# A nanobody against a bacterial HPr protein

The target is an HPr family phosphocarrier protein: MKAKGQFTIKNELGLHFRAAAMVVRTLADFRAKVSISNGSTVADARSVLDLMTLAAAPGTKVTVEAEGDDAREAVEALGALIDRNFAE

The starting nanobody, numbered sequentially along its chain, is: QVQLVESGGGLAKPGGSLRLSCVATGTIFGMTYYGWYRQAPGKDRELVAEIDSEGAANYADSVKGRFTISRDDAKNAVYLQMSDLKSEDTAVYYCNILRLVYRRGREVVYDYWGQGTRVTVSS

Structure prediction before any mutation:
Amino acid sequence: MKAKGQFTIKNELGLHFRAAAMVVRTLADFRAKVSISNGSTVADARSVLDLMTLAAAPGTKVTVEAEGDDAREAVEALGALIDRNFAE
Amino acid sequence: QVQLVESGGGLAKPGGSLRLSCVATGTIFGMTYYGWYRQAPGKDRELVAEIDSEGAANYADSVKGRFTISRDDAKNAVYLQMSDLKSEDTAVYYCNILRLVYRRGREVVYDYWGQGTRVTVSS
Repeated sequence: MKAKGQFTIKNELGLHFRAAAMVVRTLADFRAKVSISNGSTVADARSVLDLMTLAAAPGTKVTVEAEGDDAREAVEALGALIDRNFAE
Repeated sequence: QVQLVESGGGLAKPGGSLRLSCVATGTIFGMTYYGWYRQAPGKDRELVAEIDSEGAANYADSVKGRFTISRDDAKNAVYLQMSDLKSEDTAVYYCNILRLVYRRGREVVYDYWGQGTRVTVSS
């Protein structure tokens, strides 16, 4: 099963350390392999340090891709997290 | 088990300075990231500053050039030097620790919060 979604980073500091940590914590409930891309860099969404290499500032569109039995649910959960400004 | 104790809040006049301190009790393993957050009455909590395990800092635009985060690993402490204070800086300030621990090839994130210290800036 594969799933994909595009979302816009809107929080003031972008994909800063805590935002990346919240992505990793959200994915603890899922089994899918998940990546996030800014168009030129692809990061493992289960790694805080890898996510920070995206340097996703406010206004950046990111693509979330997932593969596994719960891939759609994982993409939806990350979309909701991003829309809530990473539960800030 | 980690507990956070904030101190250094209080009253200040516009243009003044305060230094917030946060000391973590217990032994800290793994990569540790410190942050300062604040929450004004009727507003959502927001990031003020963060500092990574190598000492690199990130700041909210509203505090850049006025606030400085620093860490002292020997004391398990993080500090926020606040200068050129404004009434908009009035809030309860919270210390945060995020610990990254690798377990069985995966990152596990532990998230610890202090109880907060109040900062009031008024003329």

All structures and outcomes here come from a structural model, so they are plausible predictions that no experiment has checked.

## CDR3 and the target's arginines

The first variant is L98Y/D111Y. In the binder's CDR3, L98 rests against target F17, R18 and A21, while D111 forms salt bridges with target R18 and R25. The prediction is that the pair weakens binding greatly. The model finds no reliable placement for the binder, perhaps because two bulky rings crowd the target helix. The starting sequence remains the working design.

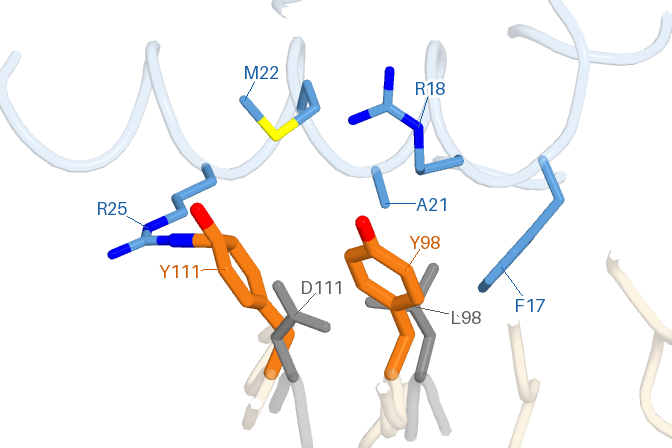
L98Y/D111Y beside target F17, R18, A21, M22 and R25, with old side chains gray, new ones orange and target residues blue. Throughout, dashed lines are the polar contacts of just the one model drawn; a bond that most other predictions lack is treated as absent in the text.

Y102I/Y110D replaces two CDR3 tyrosines, neither in steady contact with the target. Grafting it onto the working design leaves the predicted grip about the same. I102 makes no lasting contact and D110 only grazes target R25, though binder E50 and D61 lose contacts with target H16 and E12, respectively. Both swapped positions appear peripheral, and neither swap is kept.

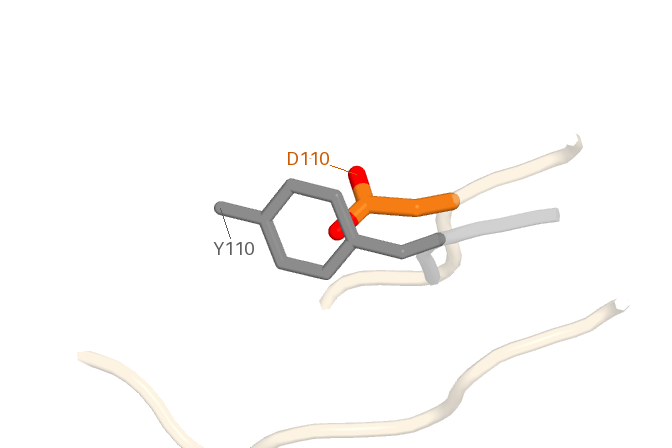
Y110D, with no target residue near enough to be drawn.

E50T/L98N pairs position 98 with CDR2, where E50 touches target H16 and hydrogen-bonds to the backbone of target F17. In the model, this seems to hurt binding, and it is dropped. No dependable binding geometry emerges. Threonine may be too short for the hydrogen bond, and asparagine may be a poor substitute for leucine's nonpolar surface.

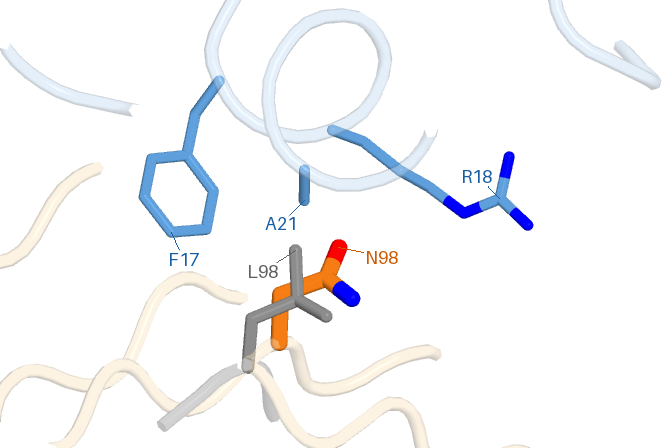
L98N beside target F17, R18 and A21.

E50T/D111G removes both the glutamate near target H16 and the aspartate bridging target R18 and R25. Carrying it, the binder is expected to attach far less firmly, so it is set aside. Its position is again uncertain. Two acids disappear from a positively charged site, and glycine may also loosen CDR3.

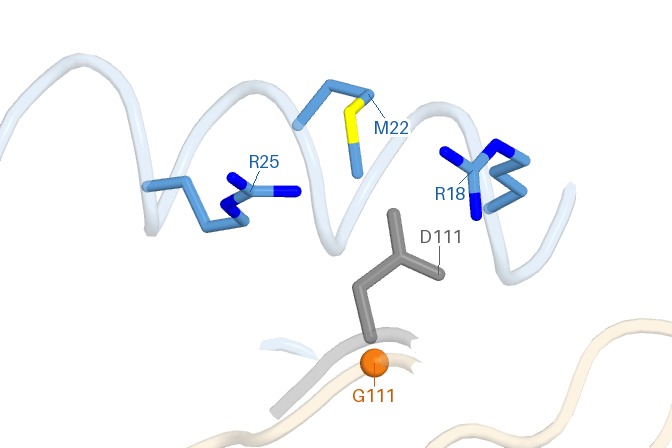
D111G overlaid on the working design's pose, near target R18, M22 and R25.

## Position 109 and the target helix

L98S/V109K changes the leucine beside target F17, R18 and A21, and the CDR3 valine lying against target A21, V24 and R25. Its computed effect is to reduce binding sharply, and it is discarded. The model cannot settle on a complex. Serine offers little nonpolar surface, and lysine would bring a positive charge close to target R25.

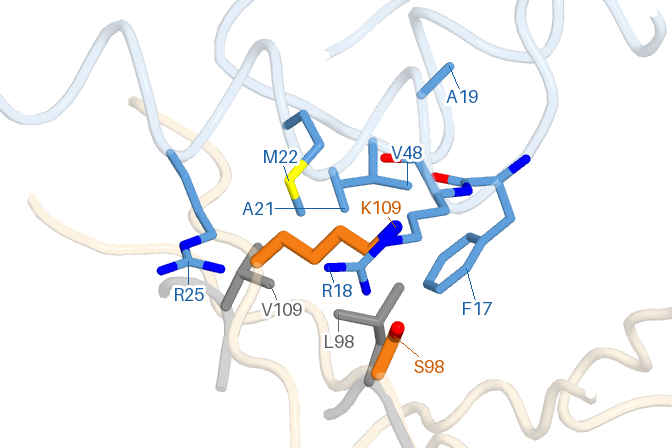
L98S/V109K overlaid on the working design's pose, near target F17, R18, A21, R25 and V48.

Y59F/V109D alters the same valine and a CDR2 tyrosine that just brushes target L13. The expectation is much weaker binding, so the working design stands. No trustworthy pose results. Both charges at position 109 have now fared poorly, suggesting that target A21 and V24 favor a nonpolar partner, although each came with a second swap.

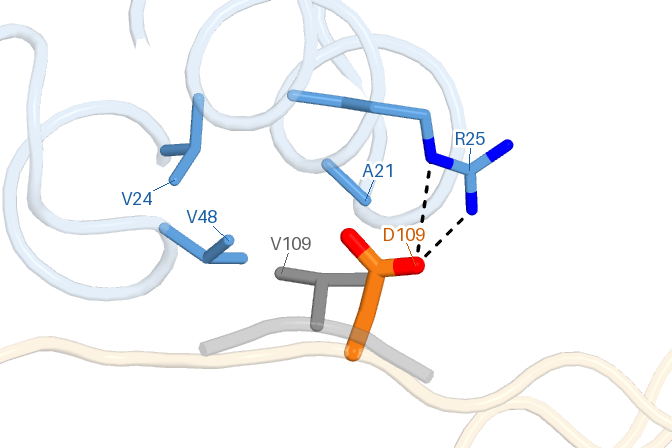
V109D beside target A21, V24, R25 and V48.

## CDR1 and CDR3 around target F17 and R18

Y33N/D111Q replaces the CDR1 tyrosine resting on target F17 and the aspartate paired with target R18 and R25. Adding it greatly improves the predicted grip, and this variant becomes the working design.

N33 touches target F17 and R18, and Q111 lies along target R25. Binder E50 gains a salt bridge to R18 and a hydrogen bond to target H16, and binder M31 reaches F17. Binder Y37, L47 and D61 each lose a contact. The smaller residue at 33 may let R18 turn toward E50, though neither swap is tested alone. The salt bridges of D111 appear replaceable.

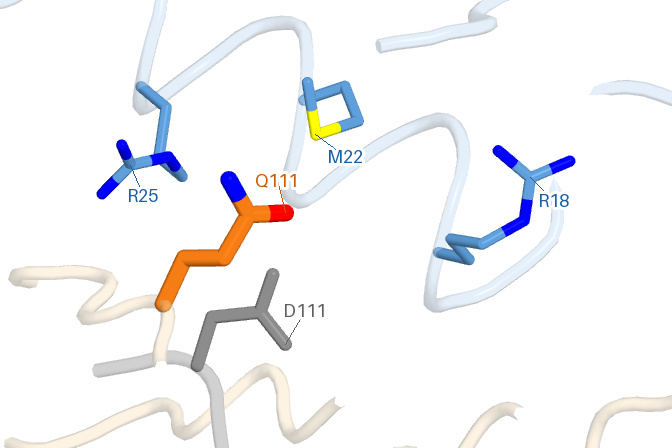
D111Q beside target R18, M22 and R25.

N33L/L98W changes the asparagine against target F17 and R18, and the leucine that now contacts target R18 and M22. This appears to hurt modelled binding and is not kept. L33 retains both neighbours, while W98 adds target A21 and R25. Binder Q111 gains a hydrogen bond to R25, but binder V109 loses its backbone hydrogen bond to it. The large ring may disturb the fit; touching more residues does not guarantee a better design.

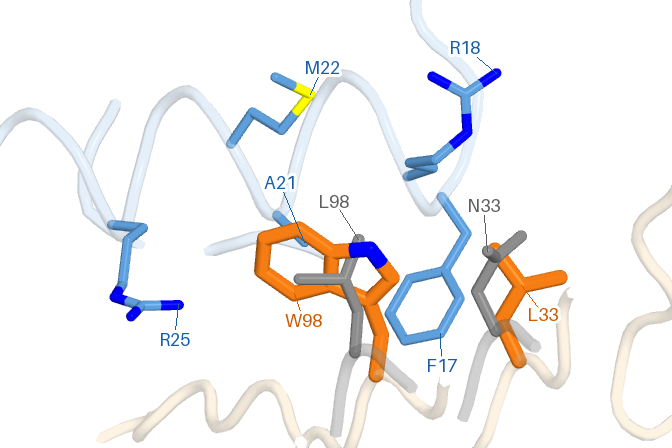
L98W/N33L beside target F17, R18, A21, M22 and R25.

N33Y/Y102L restores tyrosine where asparagine touches target F17 and R18, and replaces Y102, which now skims target L49. With these swaps, the binder is predicted to attach less firmly, so both are dropped. Y33 touches only F17, and L102 has no steady partner. Target R18 returns to binder Y37 and N96, while binder M31 loses F17 and binder K64 loses a salt bridge to target E12. This partial return to the starting arrangement suggests that asparagine suits position 33, although Y102L may contribute.

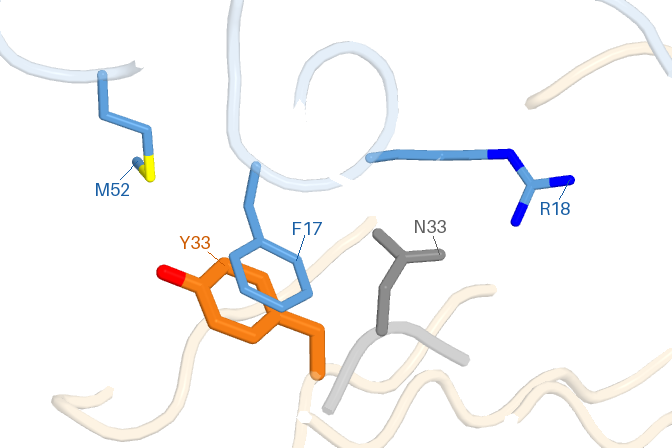
N33Y beside target F17, R18 and M52.

L98W/Y110W enlarges the leucine against target R18 and M22 and the tyrosine lightly touching target R25. The modelled result is a steep fall in binding, and the working design is unchanged. The binder has no well-defined placement. Both variants containing W98 fare worse, consistent with limited room there.

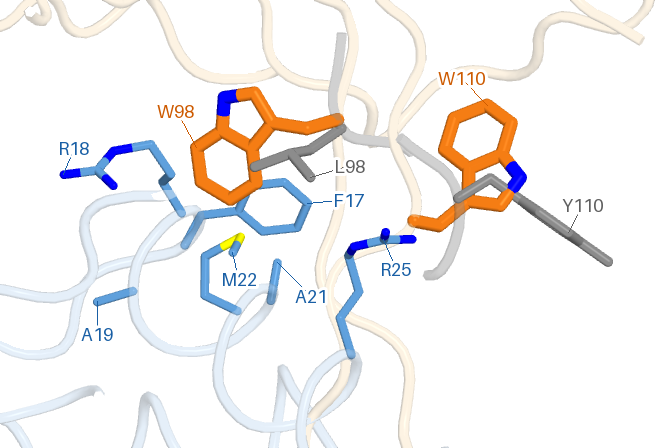
L98W/Y110W overlaid on the working design's pose, near target F17, R18, A21, M22 and R25.

## CDR3 beside target S47 and V48

L98R/E107W changes the leucine at target R18 and M22 along with E107. This CDR3 glutamate lies against target S47 and V48, hydrogen-bonding to S47 and to the V48 backbone. The forecast is far weaker binding, and the variant is discarded. The binder moves to a different site: R98 forms a salt bridge with target E73, and W107 meets target D29, F30, A77 and A80. At the original site, arginine would probably be repelled by target R18, and tryptophan could not accept glutamate's hydrogen bonds.

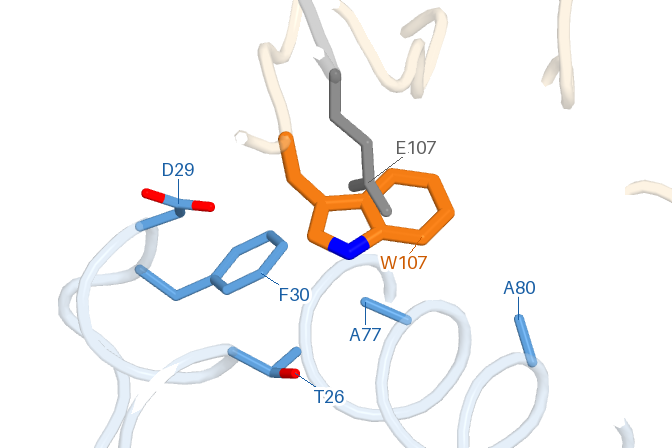
E107W, with the two binders overlaid, near target T26, D29, F30, A77 and A80.

L98S/E107N puts shorter polar residues at the same positions, facing target R18 and M22, and S47 and V48. Grafting it on loosens the predicted grip considerably, so it is left behind. The model yields no convincing arrangement. Serine may leave a gap, and asparagine may fall short of the V48 backbone.

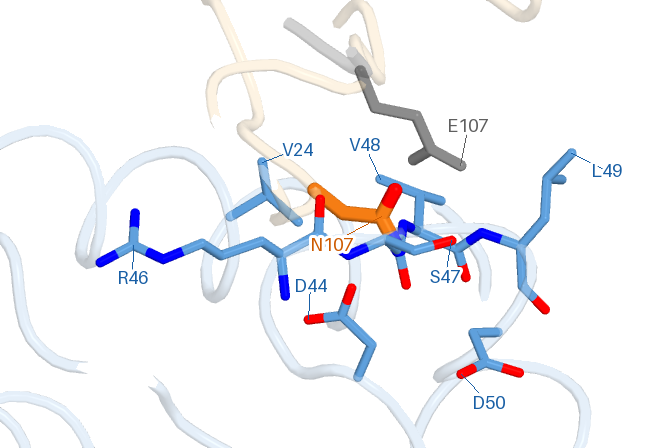
E107N overlaid on the working design's pose, near target R46, S47, V48 and L49.

## CDR2 and CDR3 across the site

S53P/Y110D changes a CDR2 serine with no steady contact and the tyrosine at the edge of target R25. This seems to help predicted binding, and both swaps enter the working design. P53 rests against target F17, D110 still only grazes R25, and binder N33 loses contact with target R18. Proline can sit against an aromatic ring and stiffen a loop. It is the likelier contributor, since Y110D appeared earlier in a neutral variant, but neither swap is isolated.

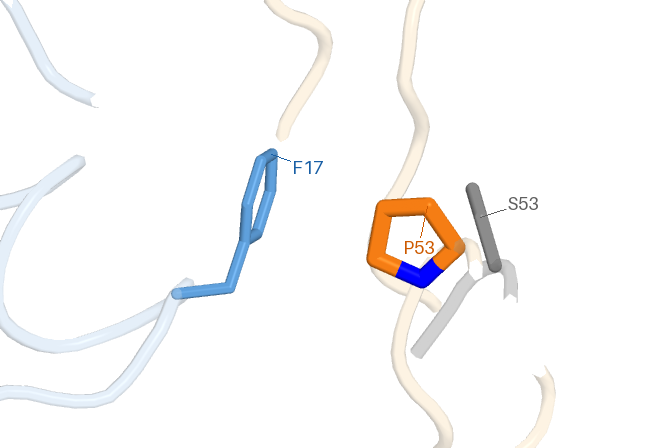
S53P beside target F17.

P53S/L100V removes that proline from target F17 and shortens the CDR3 leucine touching target F17, V48 and L49. Carrying it, the binder is expected to hold far less firmly, and neither swap is retained. S53 makes no lasting contact and V100 no longer reaches L49. New hydrogen bonds from binder N33 and Y37 to target R18 apparently cannot repay the lost nonpolar contact.

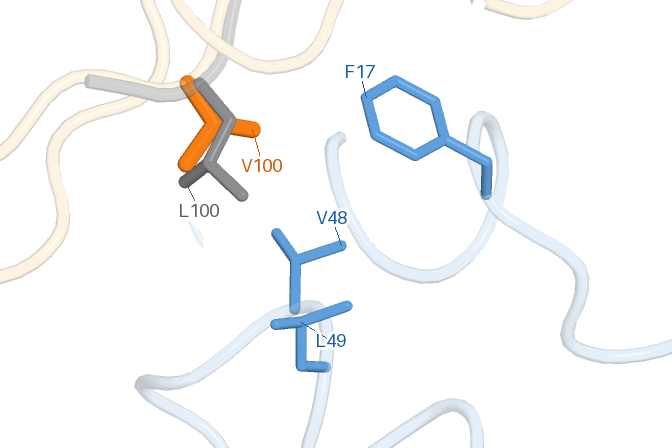
L100V beside target F17, V48 and L49.

E50S/E107N replaces two glutamates. E50 hydrogen-bonds to target H16 and forms a salt bridge with target R18, while E107 hydrogen-bonds to target S47 and V48. The computed effect is a large loss of binding, so the pair is dropped. S50 only brushes R18, and N107 hardly reaches target R46 and S47. Binder L98 also loses target R18 and M22, and binder L100 loses target L49. The glutamates probably act as anchors that hold the nonpolar contacts in place.

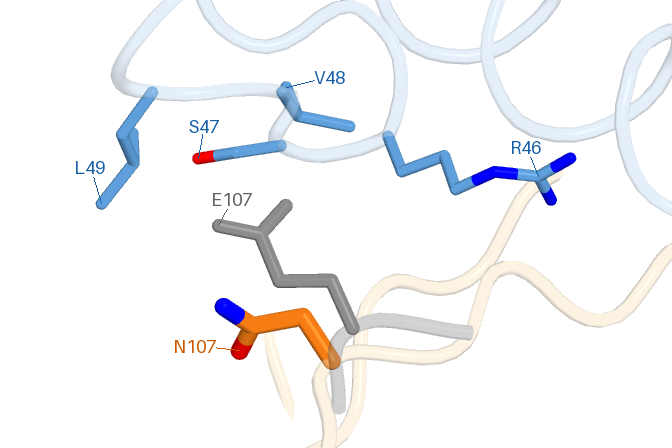
E107N beside target R46, S47, V48 and L49.

L98N/Q111A changes the leucine against target R18 and M22 and the glutamine along target R25. The prediction is that binding weakens markedly, and the working design stays. A111 still touches R25 and binder N33 regains R18, but N98 makes only glancing contact with target F17, R18, A21 and R25. Losing leucine's close fit is a plausible cause, though alanine may share the cost.

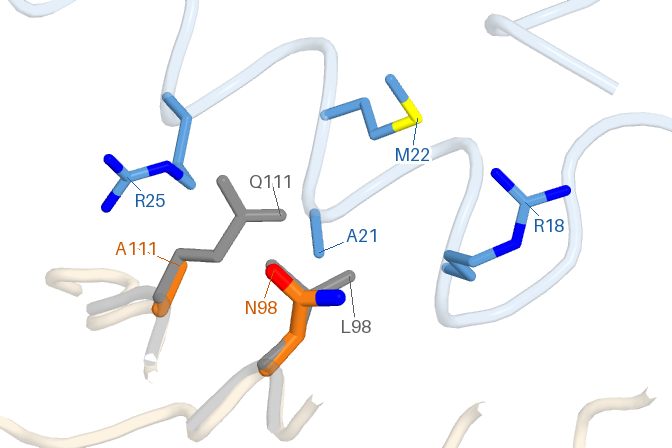
L98N/Q111A beside target R18, A21, M22 and R25.

## What this target wants

The best design overall carries Y33N/S53P/Y110D/D111Q. It has a confidently modelled interface and is predicted to bind far better than the start.

Its sequence is: QVQLVESGGGLAKPGGSLRLSCVATGTIFGMTNYGWYRQAPGKDRELVAEIDPEGAANYADSVKGRFTISRDDAKNAVYLQMSDLKSEDTAVYYCNILRLVYRRGREVVDQYWGQGTRVTVSS

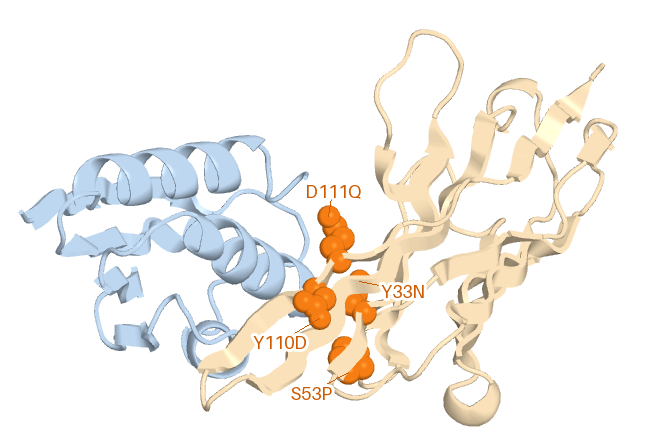
The whole final complex, with the target pale blue, the binder pale orange and side chains that differ from the start as orange spheres.

The predictions favor nonpolar cover for target F17, V48 and L49, shared among binder M31, P53 and L100, with a compact asparagine at binder position 33. Along the target helix, they favor leucine at 98 against R18 and M22, valine at 109 against A21, V24 and R25, and glutamine at 111 beside R25. They also favor two binder glutamates: E50 for target H16 and R18, and E107 for target S47 and the V48 backbone. Binder positions 102 and 110 appear to matter less.

The predictions argue against aromatic, small polar or positive residues at 98, either charge at 109, and shorter side chains at 50, 100 or 107. Because every variant makes two swaps, each of these preferences remains an inference.